Scientist: The target is a polymerase beta nucleotidyltransferase domain-containing protein: MASRVHSPALRGGLHIDPAVEMAAVRLAEATDAEAIVLFGSRARGDNDGASDWDLCVILPDNVEWGRFTPVTLWPLVSDLGIPIQVVPIRRSVFEEKKTGINNLSHDIARDGVVIHGRPDRTASP

The starting nanobody is: QLQLVESGGGLVQAGGSMRLSCAASRNIIPYLVGWHRQAPGKQRELVAKIIMGHIYYADSVKGRFTISRDNTKNTVYLQMNSLKVEDTAVYYCAAGFGIDEWDYWGQGTQVTVSS

Folding the sequences together gives this model.
């Protein structure tokens, strides 16, 4: 079977590169992530063409600390042909830090676009 | 596993300048680096951080302090200008491989600003 990137996801008029959707699937499978969240200028829509695609991997709290680092996460996205950056955070830390205006978690909670994962596993058609 | 060592602290007169350095024991480039400080009787507070090319400063130091890093030397710097007595604290270097999680801390270096 040919490997393929899913159709672009649109949210609020944002174009999301299909390689980003593929990255999210790979990350979710490798990390058992609760959510993959696009953030930064690409999520806000104020990017330029050279802007990175910034992905936050929200992990279950039971993940062993140190398991997912730049060395282990970069290979999952490095062959997709676009500039993707990946950062992890545990769910409990994200929930604690998202209220502090100087935290990146705050910006992600404010502007982020969930592109894969399970904030809602039971959506009704 | 990562060790962080601060240097450059000491005694300085108000209005003066001082540069702190933080050397990492290994050749890694963390996503998050920064400086915190703890004054006597106060909670540790963020001074400045770099994450994914974004730089953040506490309001109390904006315009006076500059954080930077040199990835070829695995070193993070804090340039402190126009120092005030209120800047007296132990300054800690910190780093993390996740956002907003500070996984590694230095031992701290004392900065004392005299009037």
């Amino acid at each position: 079977m040919a490997s393929r990137v899913h159709s672009p996801a649109l949210r609020g008029g944002l174009h999301i590169d299909p390689a980003v959707e593929m990255a999210a699937v790979r990350l979710a499978e490798a990390t058992d992530a609760e959510a993959i969240v696009l953030f930064g200028s690409r999520a806000r829509g104020d990017n330029d063409g050279a802007s990175d695609w910034d992905l936050c991997v929200i992990l279950p709290d039971n993940v062993e600390w140190g398991r997912f680092t730049p060395v282990t996460l970069w290979p999952l996205v490095s062959d997709l042909g676009i500039p993707i950056q990946v950062v992890p955070i545990r769910r409990s830390v994200f929930e604690e830090k998202k209220t502090g205006i100087n935290n990146l978690s705050h910006d992600i909670a404010r502007d982020g676009v969930v592109i894969h994962g399970r904030p809602d596993r039971t959506a009704s058609p | 596993q990562l060790q962080l060592v601060e240097s450059g602290g000491g005694l300085v007169q108000a209005g003066g300048s001082m540069r702190l350095s933080c050397a990492a024991s290994r050749n890694i480039i963390p996503y998050l680096v920064g400086w915190h400080r703890q004054a006597p009787g106060k909670q540790r507070e963020l001074v400045a951080k770099i994450i994914m090319g974004h730089i953040y400063y506490a309001d109390s130091v904006k315009g006076r302090f500059t954080i930077s890093r040199d990835n070829t030397k695995n070193t993070v710097y804090l340039q402190m200008n126009s120092l005030k007595v209120e800047d007296t604290a132990v300054y800690y270097c910190a780093a993390g491989f996740g956002i907003d999680e500070w996984d590694y801390w230095g031992q701290g270096t004392q900065v004392t600003v005299s009037s």

Colleague: All structures and binding effects here are computed rather than measured.

Scientist: Numbering each chain sequentially, what does changing the binder's Glu101 to Asp in CDR3 do?

Colleague: Predicted binding is essentially unchanged, so Glu stays. Glu101 rests against the target's Trp65 and Val93. The shorter Asp keeps Val93 but trades Trp65 for a salt bridge to target Arg90, apparently an even exchange.

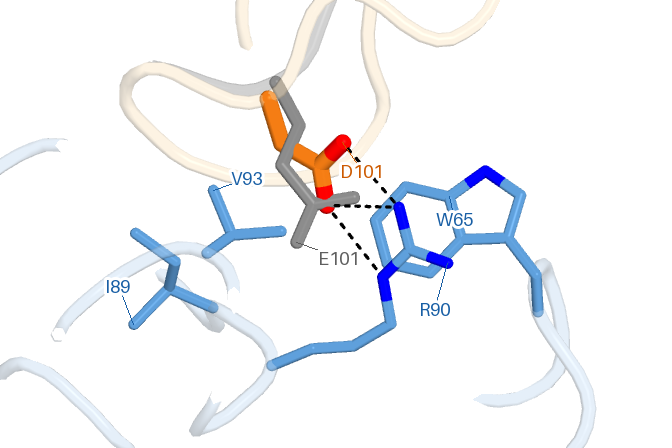
Glu101 to Asp, with the old side chain gray, the new one orange, and target residues including Trp65 and Arg90 blue. Here and below, any dashes link polar atoms that lie close in one sampled model; only those that persist from model to model count as bonds in the text.

Scientist: What about Ile99 to Pro, in the same loop?

Colleague: Computed binding goes down. Ile99 nestles against the target's Val87, Ile89 and Leu104, and shares a backbone hydrogen bond with its Pro88. Proline lacks a backbone NH and could disrupt that pairing, though the variant cannot be placed reliably.

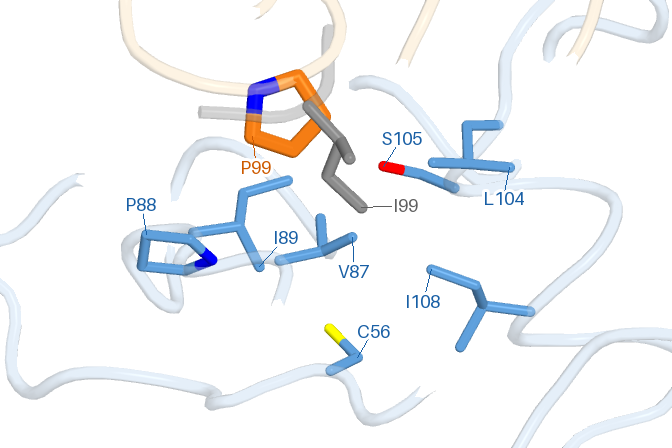
Ile99 to Pro, near target Val87, Pro88 and Ile89.

Scientist: And Ile99 to Phe?

Colleague: That scores far below the current lead. Its binding geometry is uncertain, but a rigid ring may be too bulky for the hydrophobic space Ile occupies.

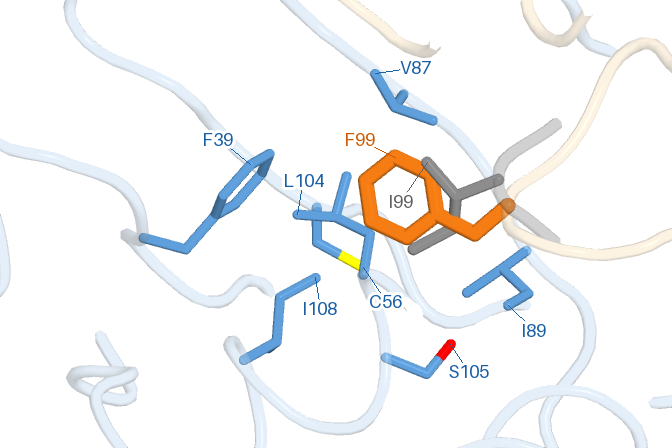
Ile99 to Phe, near target Val87, Ile89 and Leu104.

Scientist: How does Ile99 to Tyr fare?

Colleague: Predicted binding is greatly reduced, again without a dependable structure. Tyr adds a polar hydroxyl to the ring and probably shares Phe's size problem. Ile stays.

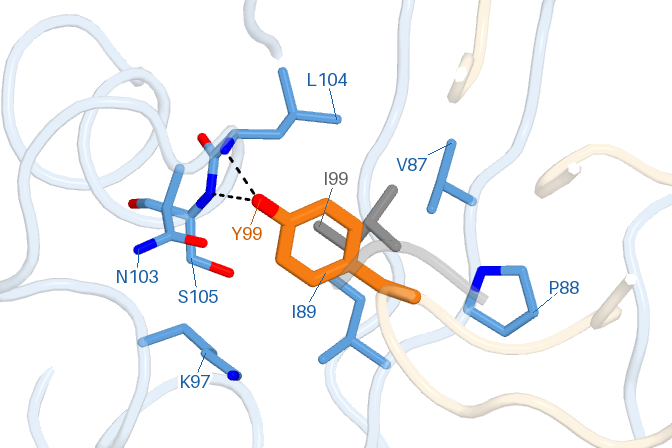
Ile99 to Tyr, beside target Val87, Ile89 and Leu104.

Scientist: Next door, what about Asp100 to Gly?

Colleague: It is far less likely to bind, by the model. Asp100 hydrogen bonds to the backbone of target Leu104 and Ser105, and to the Ser105 side chain. The variant's placement is unclear, but removing the carboxylate presumably removes that anchor.

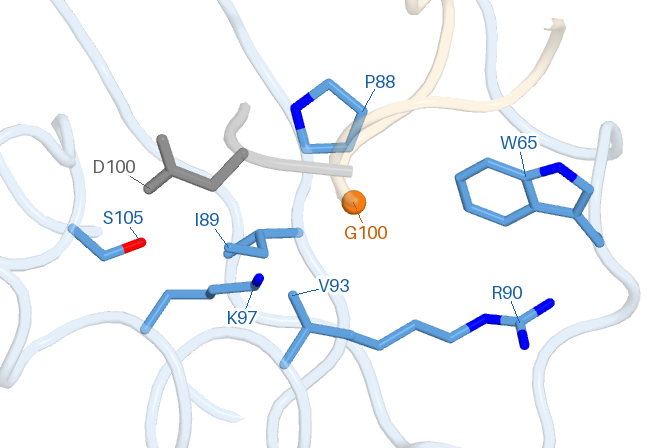
Asp100 to Gly, laid onto the earlier pose, with target Lys97 and Ser105.

Scientist: In CDR1, what does Pro30 to Met do?

Colleague: It is predicted to boost binding and becomes the current lead. Pro30 has no stable contact, whereas Met reaches the target's Pro70 and Val71, a nonpolar patch that plausibly suits its long, flexible side chain. Meanwhile, binder Tyr31 lets go of target Val86 and Val87.

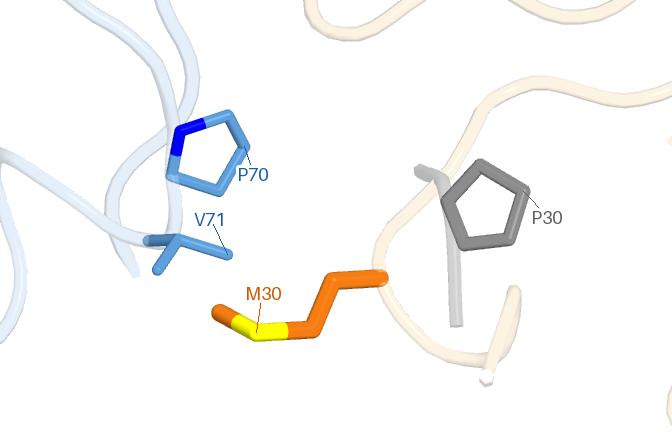
Pro30 to Met near target Pro70 and Val71, with the old binder laid onto the new pose.

Scientist: With Met30 in place, what about Asp100 to Ser?

Colleague: Computed binding goes down sharply, so Asp stays. No trustworthy structure emerges. Ser can hydrogen bond, but it is short and neutral, probably a poor substitute for a carboxylate against the target's Leu104 and Ser105 backbone.

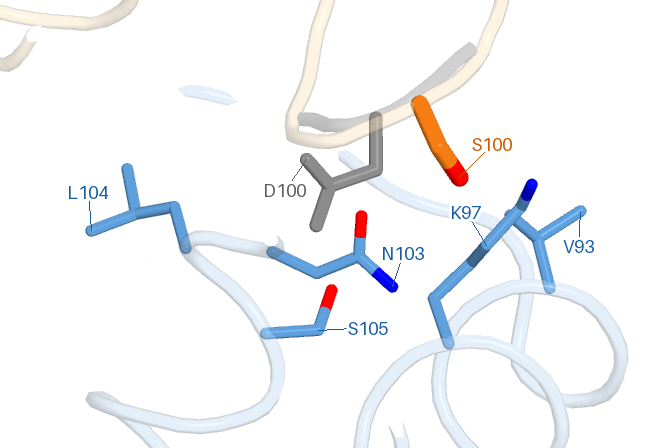
Asp100 to Ser, laid onto the earlier pose, with target Asn103, Leu104 and Ser105.

Scientist: And Ile51 to Phe, in CDR2?

Colleague: It scores below the current lead. Phe keeps Ile's contact with target Leu104 and adds Val87, but binder Met52 loses the target's Phe39, Asp54 and Val87. The ring may gain its contact by displacing its neighbour.

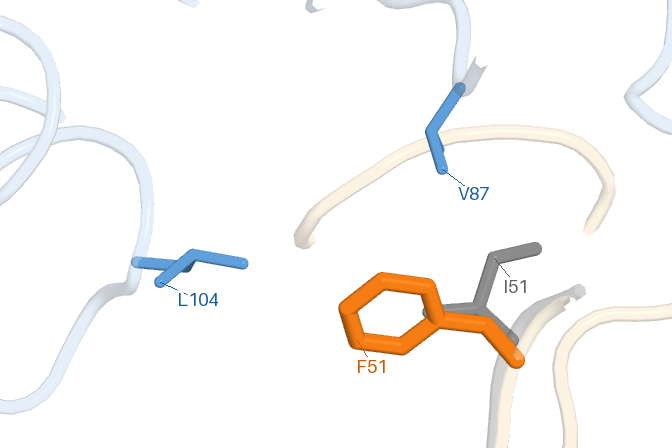
Ile51 to Phe near target Val87 and Leu104, with the old binder laid onto the new pose.

Scientist: What happens with His54 to Tyr, also in CDR2?

Colleague: Predicted binding is improved, and the change is kept. His touches only target Leu104. Tyr also reaches the target's Phe39, Gly40 and Asp54, hydrogen bonding to that aspartate. Its longer reach and hydroxyl may explain the gain.

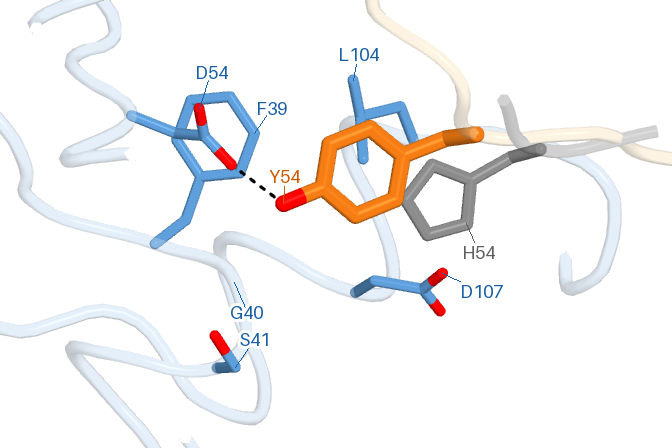
His54 to Tyr, among target Phe39, Gly40, Asp54 and Leu104.

Scientist: How about Lys49 to Gly in that loop?

Colleague: This is predicted to diminish binding. Lys49 hydrogen bonds to the target's Asn103 and the backbone of Asn102, while Gly makes no lasting contact. Binder Met52 loses packing too, and a new hydrogen bond from binder Glu45 to target Asn102 apparently cannot compensate.

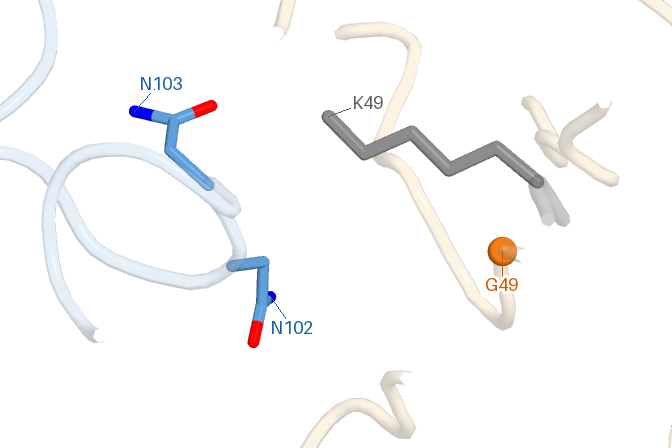
Lys49 to Gly, beside target Asn102 and Asn103.

Scientist: And nearby, Met52 to Phe?

Colleague: It scores about level with the current lead, so Met remains. Met spans the target's Phe39, Asp54, Gln85 and Val87, while Phe keeps only Gln85 and Val87. The contacts do not explain why that loss costs so little.

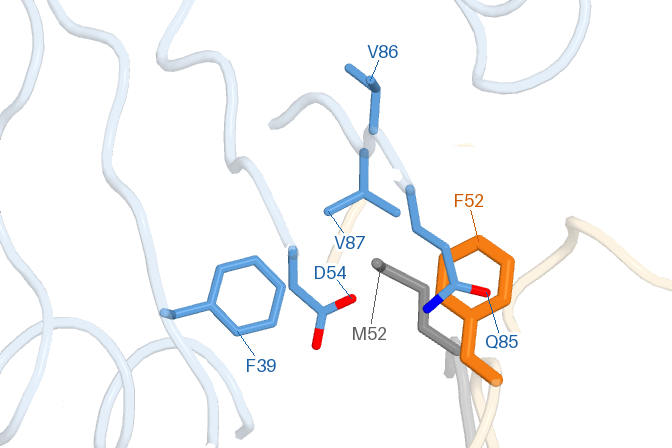
Met52 to Phe, with target Phe39, Asp54, Gln85 and Val87.

Scientist: Back in CDR3, what does Gly98 to Ser do?

Colleague: Computed binding goes up, and Ser98 joins the current lead. Gly only grazes the target's Trp65 and Pro88, whereas Ser sits against Pro88. Being less flexible, it may also steady the loop just before Ile99 and Asp100.

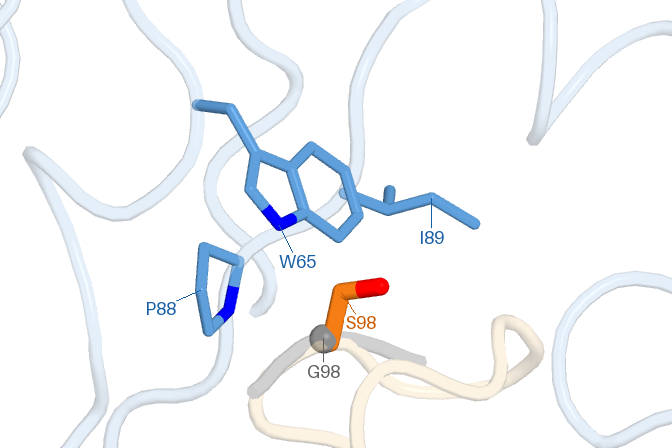
Gly98 to Ser, near target Trp65, Pro88 and Ile89.

Scientist: On that background, what about Ile99 to Leu?

Colleague: Predicted binding is about unchanged, and Ile is retained. Leu preserves Ile's packing and the backbone bond to target Pro88, and also touches the target's Ser105 and Ile108. Alongside the Pro, Phe and Tyr trials, this suggests the site suits a medium, branched aliphatic residue.

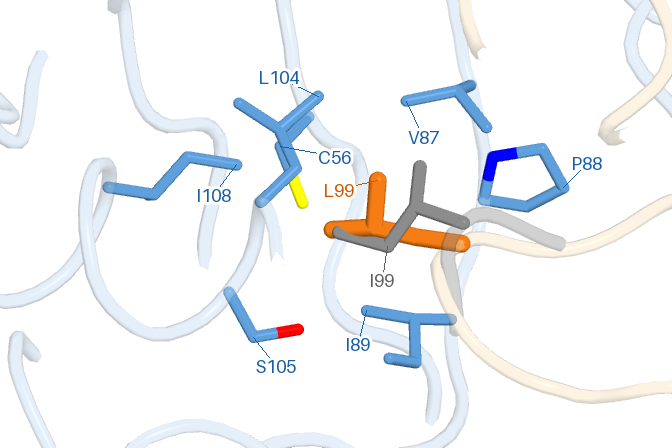
Ile99 to Leu, among target Val87, Pro88, Leu104 and Ile108.

Scientist: What does Lys49 to Gln do in CDR2?

Colleague: The model makes it much less likely to bind. Gln loses the hydrogen bonds to target Asn102 and Asn103 and merely brushes Leu104. Since Gly also loses them, Lys's reach or positive charge seems to matter. Why Gln costs more than Gly is unclear.

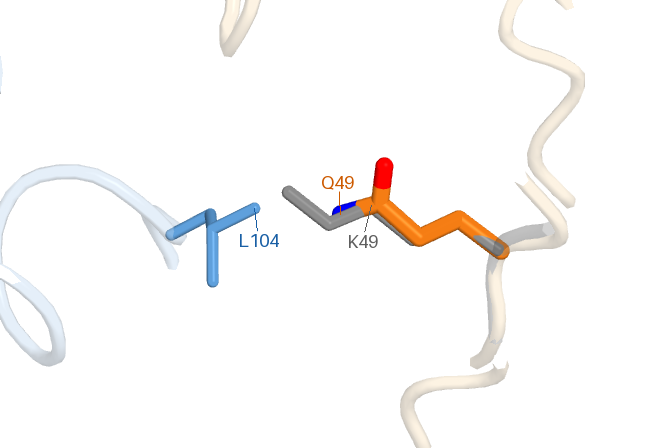
Lys49 to Gln near target Leu104, with the old binder laid onto the new pose.

Scientist: And Ile29 to Ala, in CDR1?

Colleague: Computed binding holds roughly steady, and the change is not kept. Neither residue consistently touches the target, which probably explains the tolerance.

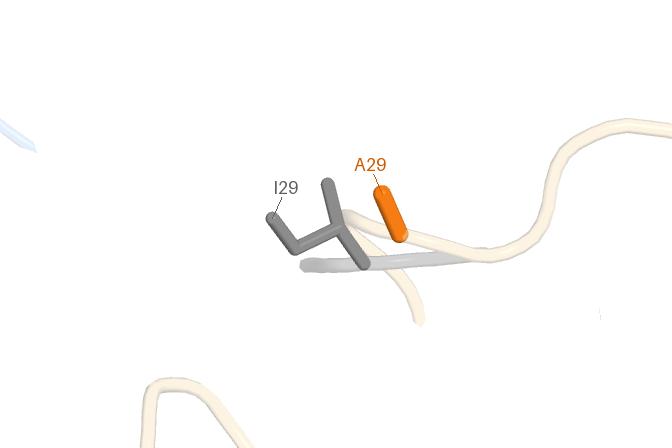
Ile29 to Ala, with no target residue close enough to draw.

Scientist: What about Tyr54 to Trp, in CDR2?

Colleague: It scores far below the current lead. In that lead, Tyr54 now contacts only target Leu104, as does Trp. However, with Trp, binder Lys49 loses its hydrogen bonds to target Asn102 and Asn103, so the larger ring may shift how CDR2 sits.

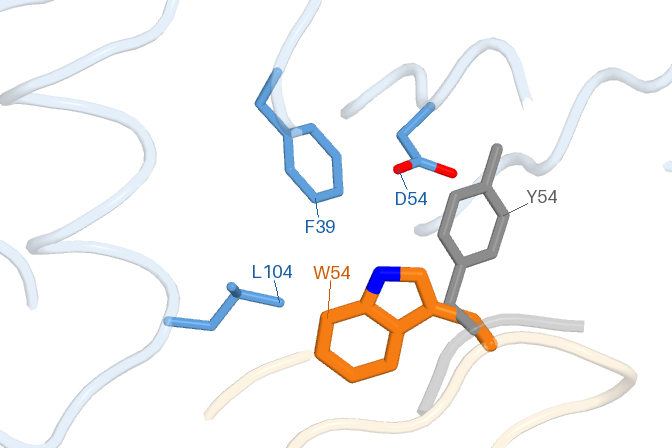
Tyr54 to Trp near target Phe39, Asp54 and Leu104, with the old binder laid onto the new pose.

Scientist: Which design comes out best overall?

Colleague: The one combining Pro30 to Met, His54 to Tyr and Gly98 to Ser. It scores far above the start, with a confidently predicted interface: QLQLVESGGGLVQAGGSMRLSCAASRNIIMYLVGWHRQAPGKQRELVAKIIMGYIYYADSVKGRFTISRDNTKNTVYLQMNSLKVEDTAVYYCAAGFSIDEWDYWGQGTQVTVSS

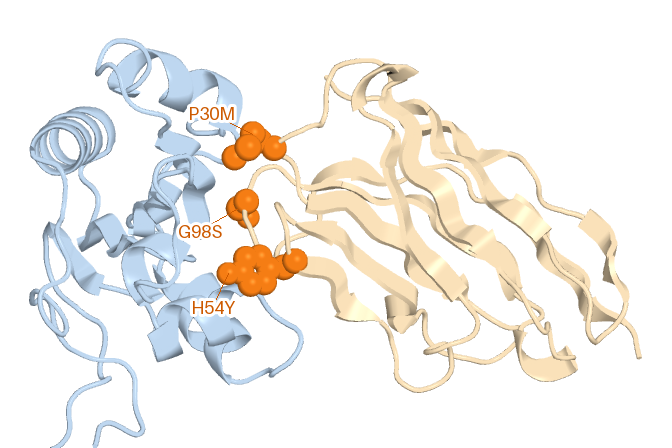
The whole final complex, with the target pale blue, the binder pale orange and the changed side chains as orange spheres.

Scientist: So what does this target want from a binder?

Colleague: In CDR3, the predictions favor Ile or Leu at 99 against the target's Val87, Ile89 and Leu104, with a backbone able to pair with its Pro88. They favor Ser at 98 beside that proline, and Asp at 100 to hydrogen bond with target Leu104 and Ser105.

In CDR2, they favor Lys49 reaching target Asn102 and Asn103, with Ile51 and Tyr54 against target Leu104, while 52 accepts Met or Phe. In CDR1, they favor a flexible, nonpolar Met30 against target Pro70.

For predicted binding, avoid proline or aromatics at 99, bulkier rings at 51 or 54, and substitutions that give up the hydrogen bonds of Lys49 or Asp100.